Biochemist: The target is sporulation protein YabP from Eubacteriales: MEDRIMKNHKISLFNRGSGSISGVREVISFDLNEIILDTEQGLLMIHGEDLHVTRLTVEKGEVEIEGVVDSFVYSDSGPGKGEKGGIMRRLFR

The starting nanobody, numbered sequentially along its chain, is: QVQLVESGGGLVQAGDSLRLSCAASGLTVSSSMFGWFRQAPGREREFVASIIWSINRTYGTDSVKGRFAISRDNAKNTMYLQMNSLKPEDTAVYYCAARRALRPAGEPAYWGQGTQVTVSS

The two are predicted to dock like this:
């Protein structure tokens, strides 16, 4: 049985290069062009170049990243939509 | 070697319920993400629902929202898909899939053989 306390989800990005994300429940996947996080506010896709997860504090739900960030997209946002199907098809290839 | 074995498919009437099971072996479920996908003839395989096992976090596609529920049983290393209020458009082969956590999105996942679900009107 797993209990958890809801945490605030916050993104801080400095110069498109250093990012801090809170309210992260799990790092689902990562590579140099894409990081996918499960957050308190849903699945978050981070697209960019030379992306790295530089720090992960699981008990605090905090992730630090570095690289060149192009976008932050939630799976249910926008008309071009990060539809869950597209993300899931990549994750279950 | 990883094995995923689906069961629970069959022929039912519109409005009926079915529960699909996916039993996993050869894989540490607590460090894995599981999903259900389905494929109807002539269509692309589509996402239905998924679960991050360790934290019991679930996601589901809009077309099945409120009708399908994904769950897991730690004691049996088994994932379930409860399908209620079935419609003819839910007719498809349903596949169980699994991936390890903290791996690139493009890395191949593990797939089961599929189980047929047929919903007649």
């Amino acid at each position: 049985m797993e209990d958890r306390i809801m945490k605030n989800h916050k993104i801080s990005l400095f110069n498109r290069g250093s990012g801090s994300i809170s309210g992260v429940r799990e790092v689902i996947s990562f590579d140099l062009n894409e990081i996918i996080l499960d957050t308190e506010q849903g699945l978050l896709m981070i697209h960019g170049e030379d992306l790295h997860v530089t720090r992960l504090t699981v008990e605090k739900g905090e992730v630090e990243i570095e690289g060149v960030v192009d976008s932050f997209v939630y799976s249910d946002s926008g008309p071009g939509k990060g539809e869950k199907g597209g993300i899931m098809r990549r994750l279950f290839r | 070697q990883v094995q995923l074995v689906e069961s629970g498919g069959g022929l039912v009437q519109a409005g009926d319920s079915l529960r699909l099971s996916c039993a996993a072996s050869g894989l540490t479920v607590s460090s894995s993400m599981f999903g259900w996908f389905r494929q109807a003839p002539g269509r692309e395989r589509e996402f239905v629902a998924s679960i991050i096992w360790s934290i019991n976090r679930t996601y589901g596609t809009d077309s099945v929202k409120g009708r399908f529920a994904i769950s897991r049983d730690n004691a049996k290393n088994t994932m379930y898909l409860q399908m209620n209020s079935l419609k003819p458009e839910d007719t498809a082969v349903y596949y169980c899939a699994a991936r390890r956590a903290l791996r690139p999105a493009g890395e191949p996942a593990y797939w089961g053989q599929g189980t047929q679900v047929t919903v007649s009107s």

Structural biologist: Every structure and binding outcome here comes from computation, not experiment.

Biochemist: The first variant makes S54R in the binder's CDR2 and G106Y in CDR3. S54 grazes target E26, and G106's backbone hydrogen-bonds to target R93. What happens?

Structural biologist: Predicted affinity increases, so this becomes the template for further mutations. R54 forms a salt bridge with target E26 and hydrogen-bonds to the backbone of target R25. Y106 rests against target D31, while binder E44 loses its salt bridge to target R89. Pairing opposite charges plausibly helps, but either mutation could supply the gain.

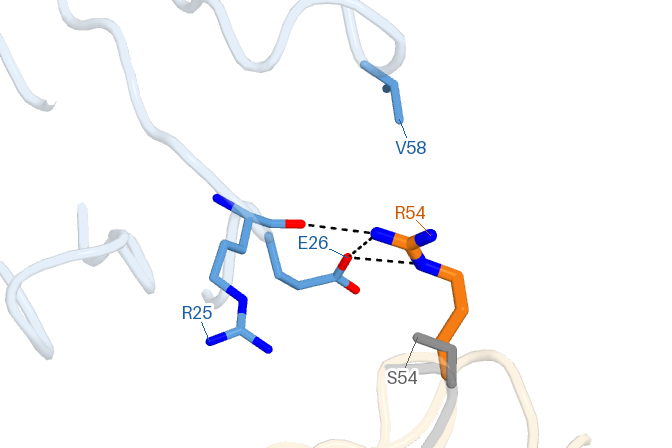
S54R beside target R25, E26 and V58, with the old side chain gray, the new one orange and target residues blue. These views use one predicted model apiece and draw its polar contacts as dashes; the text goes by what most predictions agree on, which may be fewer bonds.

Biochemist: What about M33Y with L102V? M33, in CDR1, nestles against target M88, L91 and F92. L102, in CDR3, contacts target V27 and F30 and pairs its backbone with target I28.

Structural biologist: Predicted affinity decreases sharply, and the binder cannot be placed reliably. A rigid tyrosine may not fit where flexible methionine does, or valine may be too short. We keep the template.

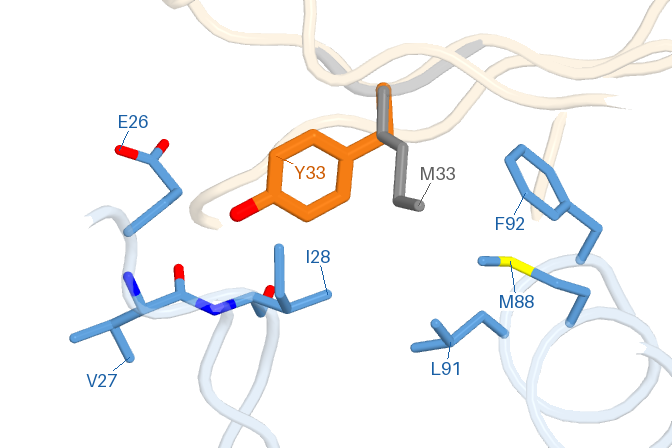
M33Y overlaid on the template's pose, near target I28, M88, L91 and F92.

Biochemist: And S50T with Y59L, both in CDR2? Each original residue touches target M88, and Y59 also contacts target L43 and hydrogen-bonds to target D38.

Structural biologist: Predicted affinity is essentially unchanged, so the template stays. T50 still meets target M88, whereas L59 loses the hydrogen bond and only skims target L43 and M88. Tyrosine seems dispensable here, unless threonine compensates.

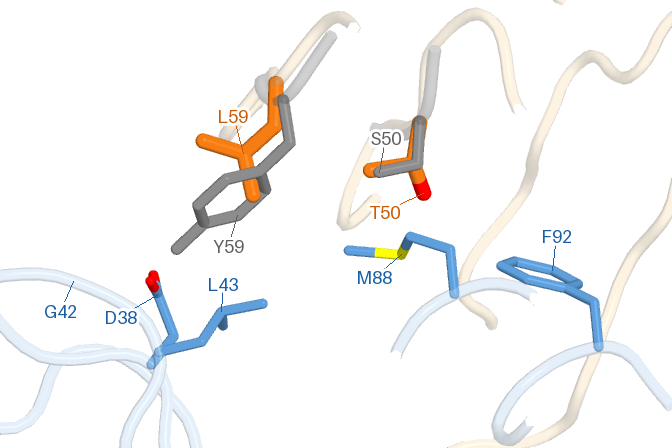
Y59L and S50T near target D38, L43, M88 and F92.

Biochemist: How does G35Y with L102Y fare? G35, in CDR1, just brushes target F92, and L102 lies against target V27 and F30.

Structural biologist: There is a large decrease in predicted affinity, with no dependable binding geometry, so neither is kept. Replacing glycine with a ring could crowd target F92, although this pair alone cannot identify the cause.

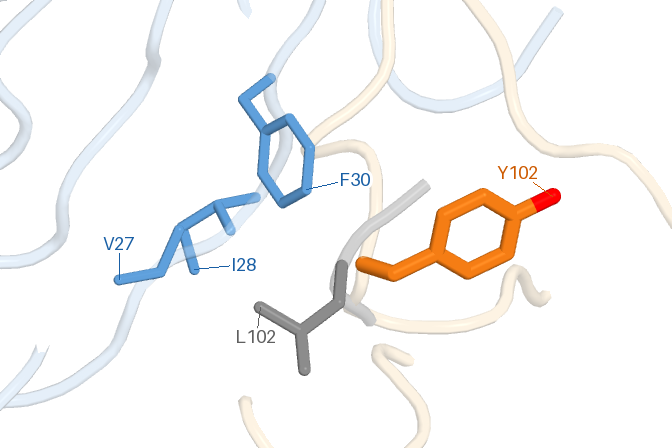
L102Y overlaid on the template's pose, beside target V27, I28 and F30.

Biochemist: Suppose L102Y, at that same site, comes with A105I. A105, in CDR3, makes only glancing contact with target S29, D31, E34, R90, L91 and R93.

Structural biologist: Predicted affinity increases, and both join the template. Y102 keeps leucine's contacts and adds a hydrogen bond to target E26. I105 settles against target I36, R90 and L91, probably filling space that alanine leaves empty. The credit cannot be divided, but since Y102 is tolerated, G35Y is the likelier cause of the previous decrease.

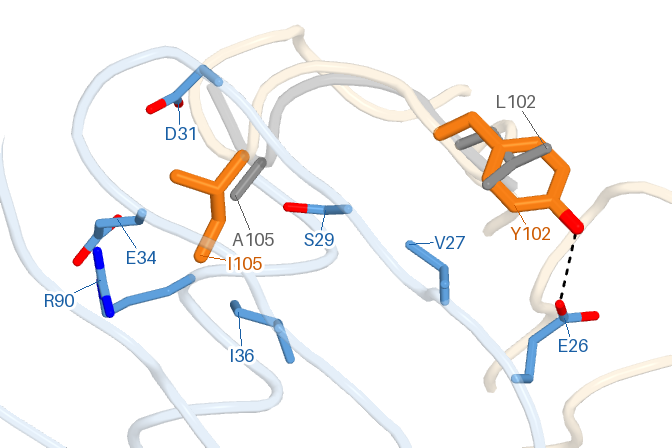
A105I and L102Y among target E26, V27, I36 and R90.

Biochemist: What do A98P and Y106F do in CDR3? A98 lightly touches target F92, and Y106 leans on target D31.

Structural biologist: Predicted affinity decreases steeply, leaving the complex uncertain and the template in place. Proline removes a backbone hydrogen-bond donor and could distort the base of the loop, though losing the tyrosine hydroxyl may also matter.

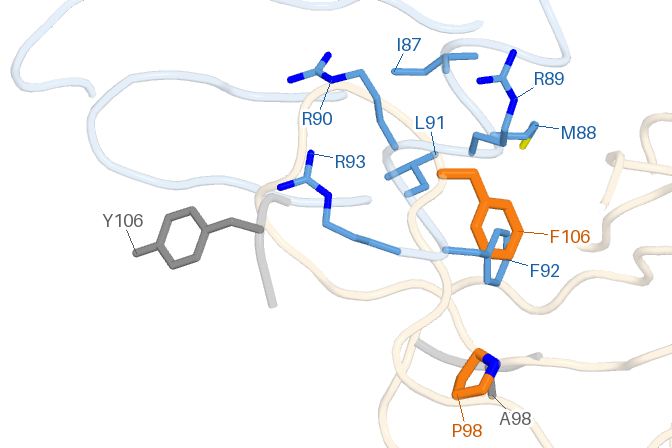
Y106F and A98P overlaid on the template's pose, near target M88, L91, F92 and R93.

Biochemist: What about two histidines, S50H and Y106H? In this template S50 skims target M88 and F92, while Y106 contacts target D31.

Structural biologist: Predicted affinity decreases, so both are dropped. H50 presses against target M88, but H106 hardly reaches target D31 and R93. Binder Y59 also loses its contacts with target D38 and L43. The bulkier residue at 50 may displace it, or the smaller ring at 106 may cover too little surface.

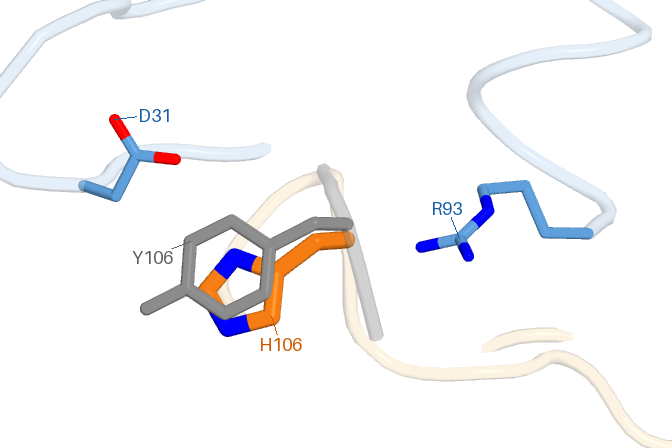
Y106H beside target D31 and R93.

Biochemist: And G35N alone, where glycine brushes target F92?

Structural biologist: It decreases predicted affinity and is not retained. N35 makes fuller contact with target F92, but binder F37 loses target R89 and binder Y106 loses target D31. Taken with G35Y, this suggests that a side chain here takes up room the target's phenylalanine needs.

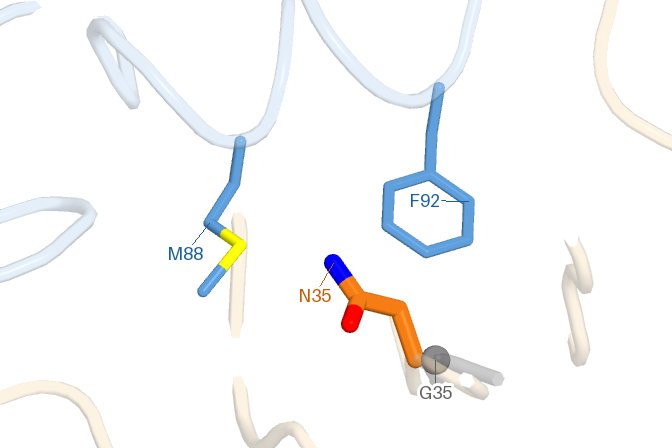
G35N beside target M88 and F92.

Biochemist: Next comes F34W with Y102F. F34, in CDR1, has marginal contact with target F92. Y102 hydrogen-bonds to target E26 and lies against target V27 and F30.

Structural biologist: We see a decrease in predicted affinity, so the template stands. W34 remains peripheral. F102 keeps the hydrophobic contacts and adds target L56, but has no hydroxyl for target E26. That lost bond may be the cost, or tryptophan may disturb the binder's own packing.

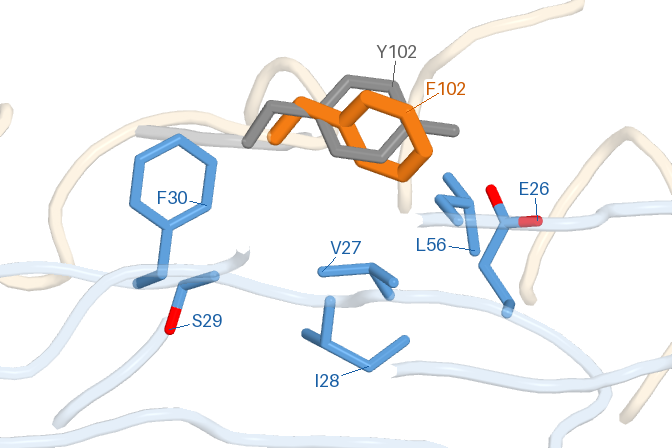
Y102F among target E26, V27, F30 and L56.

Biochemist: What does A101L do? This CDR3 alanine scarcely reaches target V27 and I28.

Structural biologist: Predicted affinity increases, and L101 enters the template. It lies against target E26 and I28, and binder Y102 also gains packing against that glutamate. The extra nonpolar surface probably covers this strand better, outweighing a lost hydrogen bond from binder R99 to the backbone of target I28.

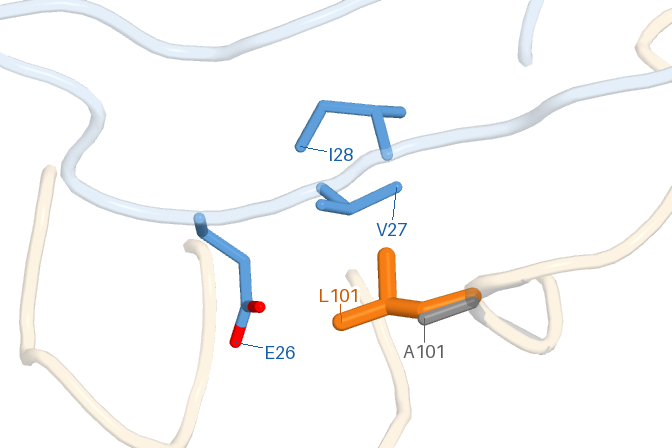
A101L beside target E26, V27 and I28.

Biochemist: And R103G, in CDR3, where the backbone hydrogen-bonds to the backbone of target F30?

Structural biologist: Predicted affinity holds steady, and we keep arginine. Glycine makes the same bond, so the side chain appears to contribute little. Elsewhere, binder E44 regains its salt bridge to target R89, while binder D62 loses one to target K84.

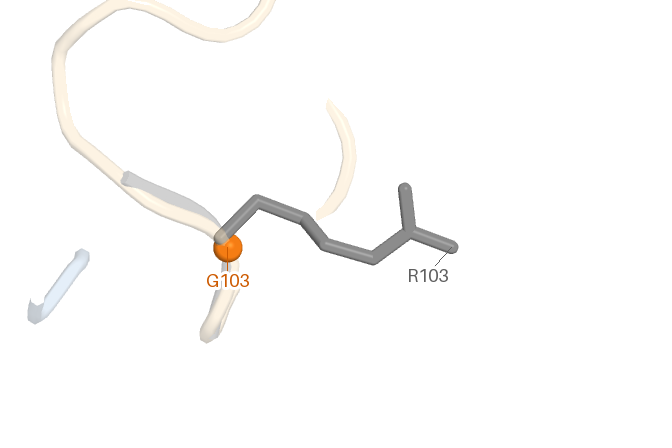
Close-up of R103G, with no target residue near enough to be drawn.

Biochemist: How about R54K with R99W? R54 binds target E26 and the backbone of target R25. R99, in CDR3, lies along target L91 and F92 and hydrogen-bonds to that leucine's backbone.

Structural biologist: Predicted affinity decreases greatly, with no trustworthy placement, so both arginines stay. Lysine preserves the charge, making tryptophan the stronger suspect, though the pair cannot establish that.

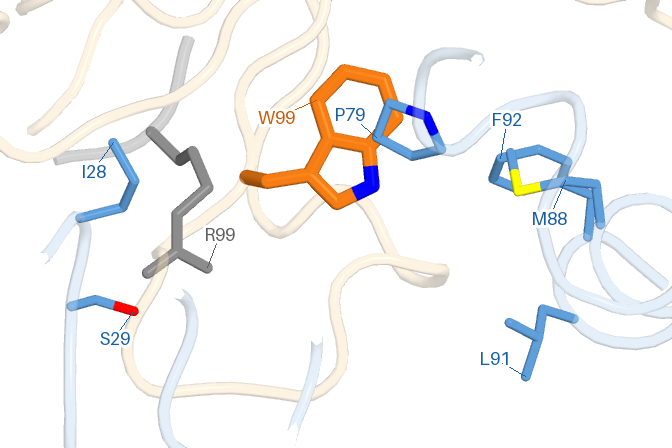
R99W near target I28, M88, L91 and F92.

Biochemist: What if R99Y alone replaces that arginine beside target L91 and F92?

Structural biologist: The decrease in predicted affinity is large, and the binding mode is again unresolved. R99 stays. Arginine's flexible stem can follow hydrophobic side chains while its tip bonds to the target backbone, a combination an aromatic ring probably cannot reproduce.

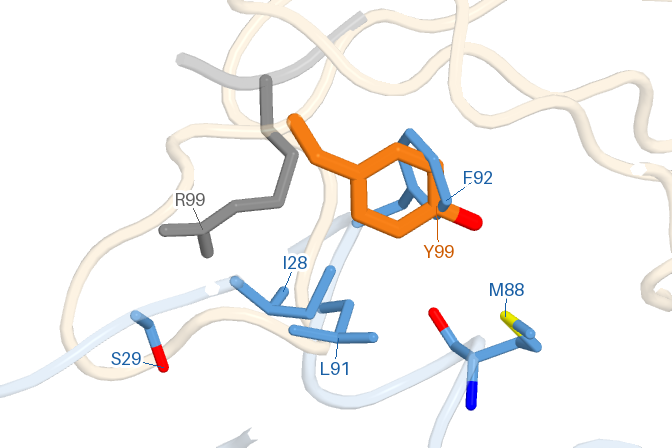
R99Y overlaid on the template's pose, near target I28, M88, L91 and F92.

Biochemist: Consider M33E with I105M. M33 now contacts target I28, M88, L91 and F92, and I105 meets target I36, R90 and L91.

Structural biologist: Predicted affinity decreases heavily, no convincing complex emerges, and neither is adopted. Burying a carboxylate among nonpolar residues should be costly. Together with M33Y, this suggests position 33 needs something both hydrophobic and pliable, although each variant carries a second mutation.

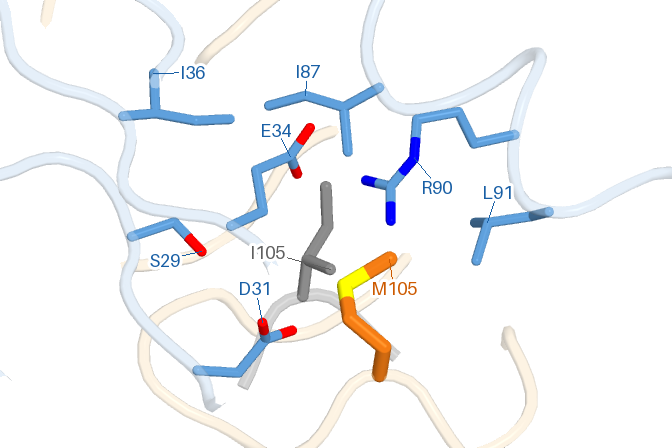
I105M among target E34, I36, R90 and L91.

Biochemist: What about R100K and R103K in CDR3? R100 grazes target I28, and R103 pairs its backbone with target F30.

Structural biologist: There is no appreciable change in predicted affinity, so the template remains. Both lysines preserve those contacts, which fits side chains that play little part in the interface.

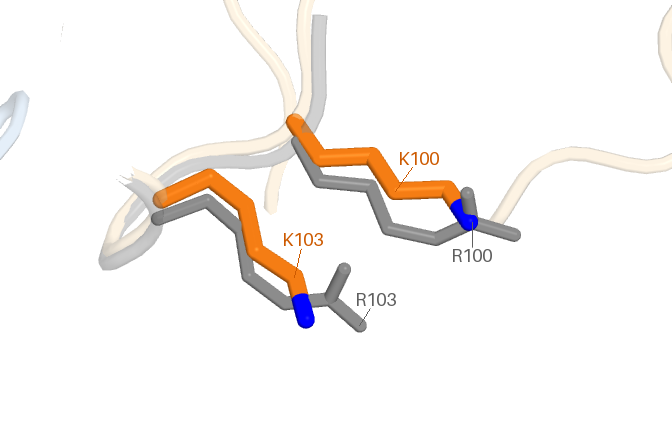
Close-up of R103K and R100K, with no target residue near enough to be drawn.

Biochemist: And I55Y, in CDR2, where isoleucine rests against target R25?

Structural biologist: Predicted affinity decreases, and I55 is retained. Y55 contacts target E26 instead, while binder R54 loses both its salt bridge to that glutamate and its hydrogen bond to target R25. The ring seems to crowd out a more useful neighbor.

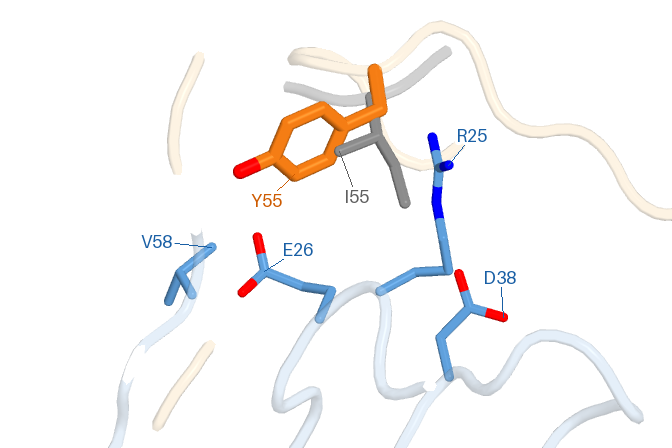
I55Y near target R25, E26 and D38.

Biochemist: What happens with R57G and Y59K in CDR2? R57 forms a salt bridge with target D38, hydrogen-bonds to the backbone of target T39 and lies against target R25. Y59 contacts target D38, L43 and M88.

Structural biologist: Predicted affinity stays about level, and the template is unchanged. G57 makes no consistent contact, and K59 keeps only target M88. The contacts do not readily explain so little effect, though removing the repulsion between binder R57 and target R25 may offset the losses.

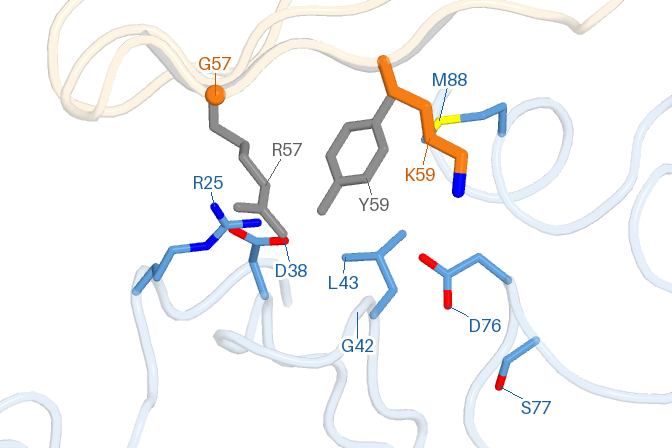
Y59K and R57G near target R25, D38, L43 and M88.

Biochemist: And R99I with I105E? R99 contacts target L91 and F92, including the leucine's backbone, while I105 sits against target I36, R90 and L91.

Structural biologist: Predicted affinity decreases substantially, so neither is kept. I99 preserves the hydrophobic contacts but cannot make the hydrogen bond. E105 loses isoleucine's partners and merely brushes target F30, and binder P104 and Y106 lose target D31. Either mutation could be responsible, since glutamate is a poor match for a largely nonpolar site flanked by target acids.

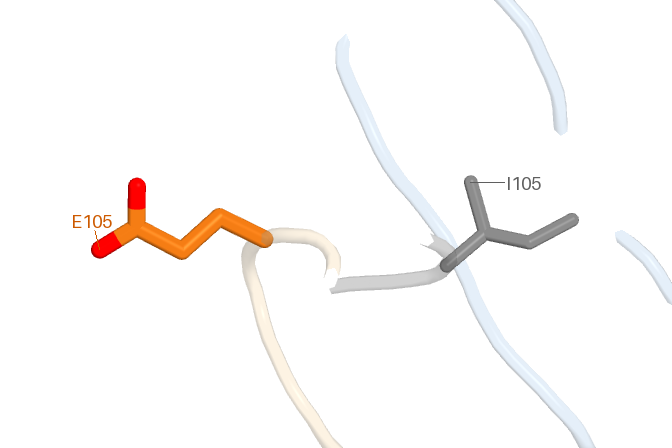
I105E with the template binder overlaid on the variant's pose, and no target residue near enough to be drawn.

Biochemist: Which design is best overall?

Structural biologist: The template carrying S54R, A101L, L102Y, A105I and G106Y. Its predicted affinity is far above that of the starting nanobody, and its interface is modelled with confidence. Its sequence is: QVQLVESGGGLVQAGDSLRLSCAASGLTVSSSMFGWFRQAPGREREFVASIIWRINRTYGTDSVKGRFAISRDNAKNTMYLQMNSLKPEDTAVYYCAARRLYRPIYEPAYWGQGTQVTVSS

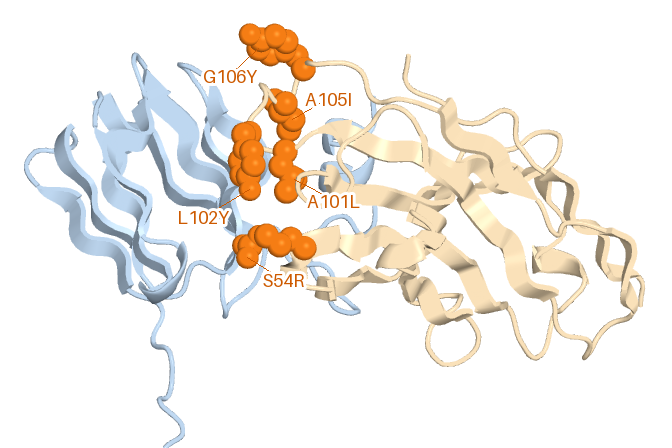
The whole final complex, with the target pale blue, the binder pale orange and side chains that differ from the start as orange spheres.

Biochemist: So what does this target want from a binder?

Structural biologist: The predictions favor a hydrophobic cradle for target M88, L91 and F92, built from binder M33, F37, F47, A97, A109 and W111. They favor glycine at 35 to leave room, and arginine at 99 to combine packing with a backbone hydrogen bond.

Along target E26 to D31, they favor CDR3 backbone pairing at 102 and 103, with leucine at 101. The best design also offers target E26 a positive charge from R54 and a hydroxyl from Y102, covers target I36 and L91 with I105, and meets target D31 with Y106, though these four mutations only appear in pairs. Binder positions 57, 59, 100 and 103 look more forgiving.

The predictions argue against aromatic rings at 55 and 99 and added bulk at 35. Less certainly, they disfavor tyrosine at 33, histidine at 50 or 106, proline at 98, and acidic side chains at 33 or 105.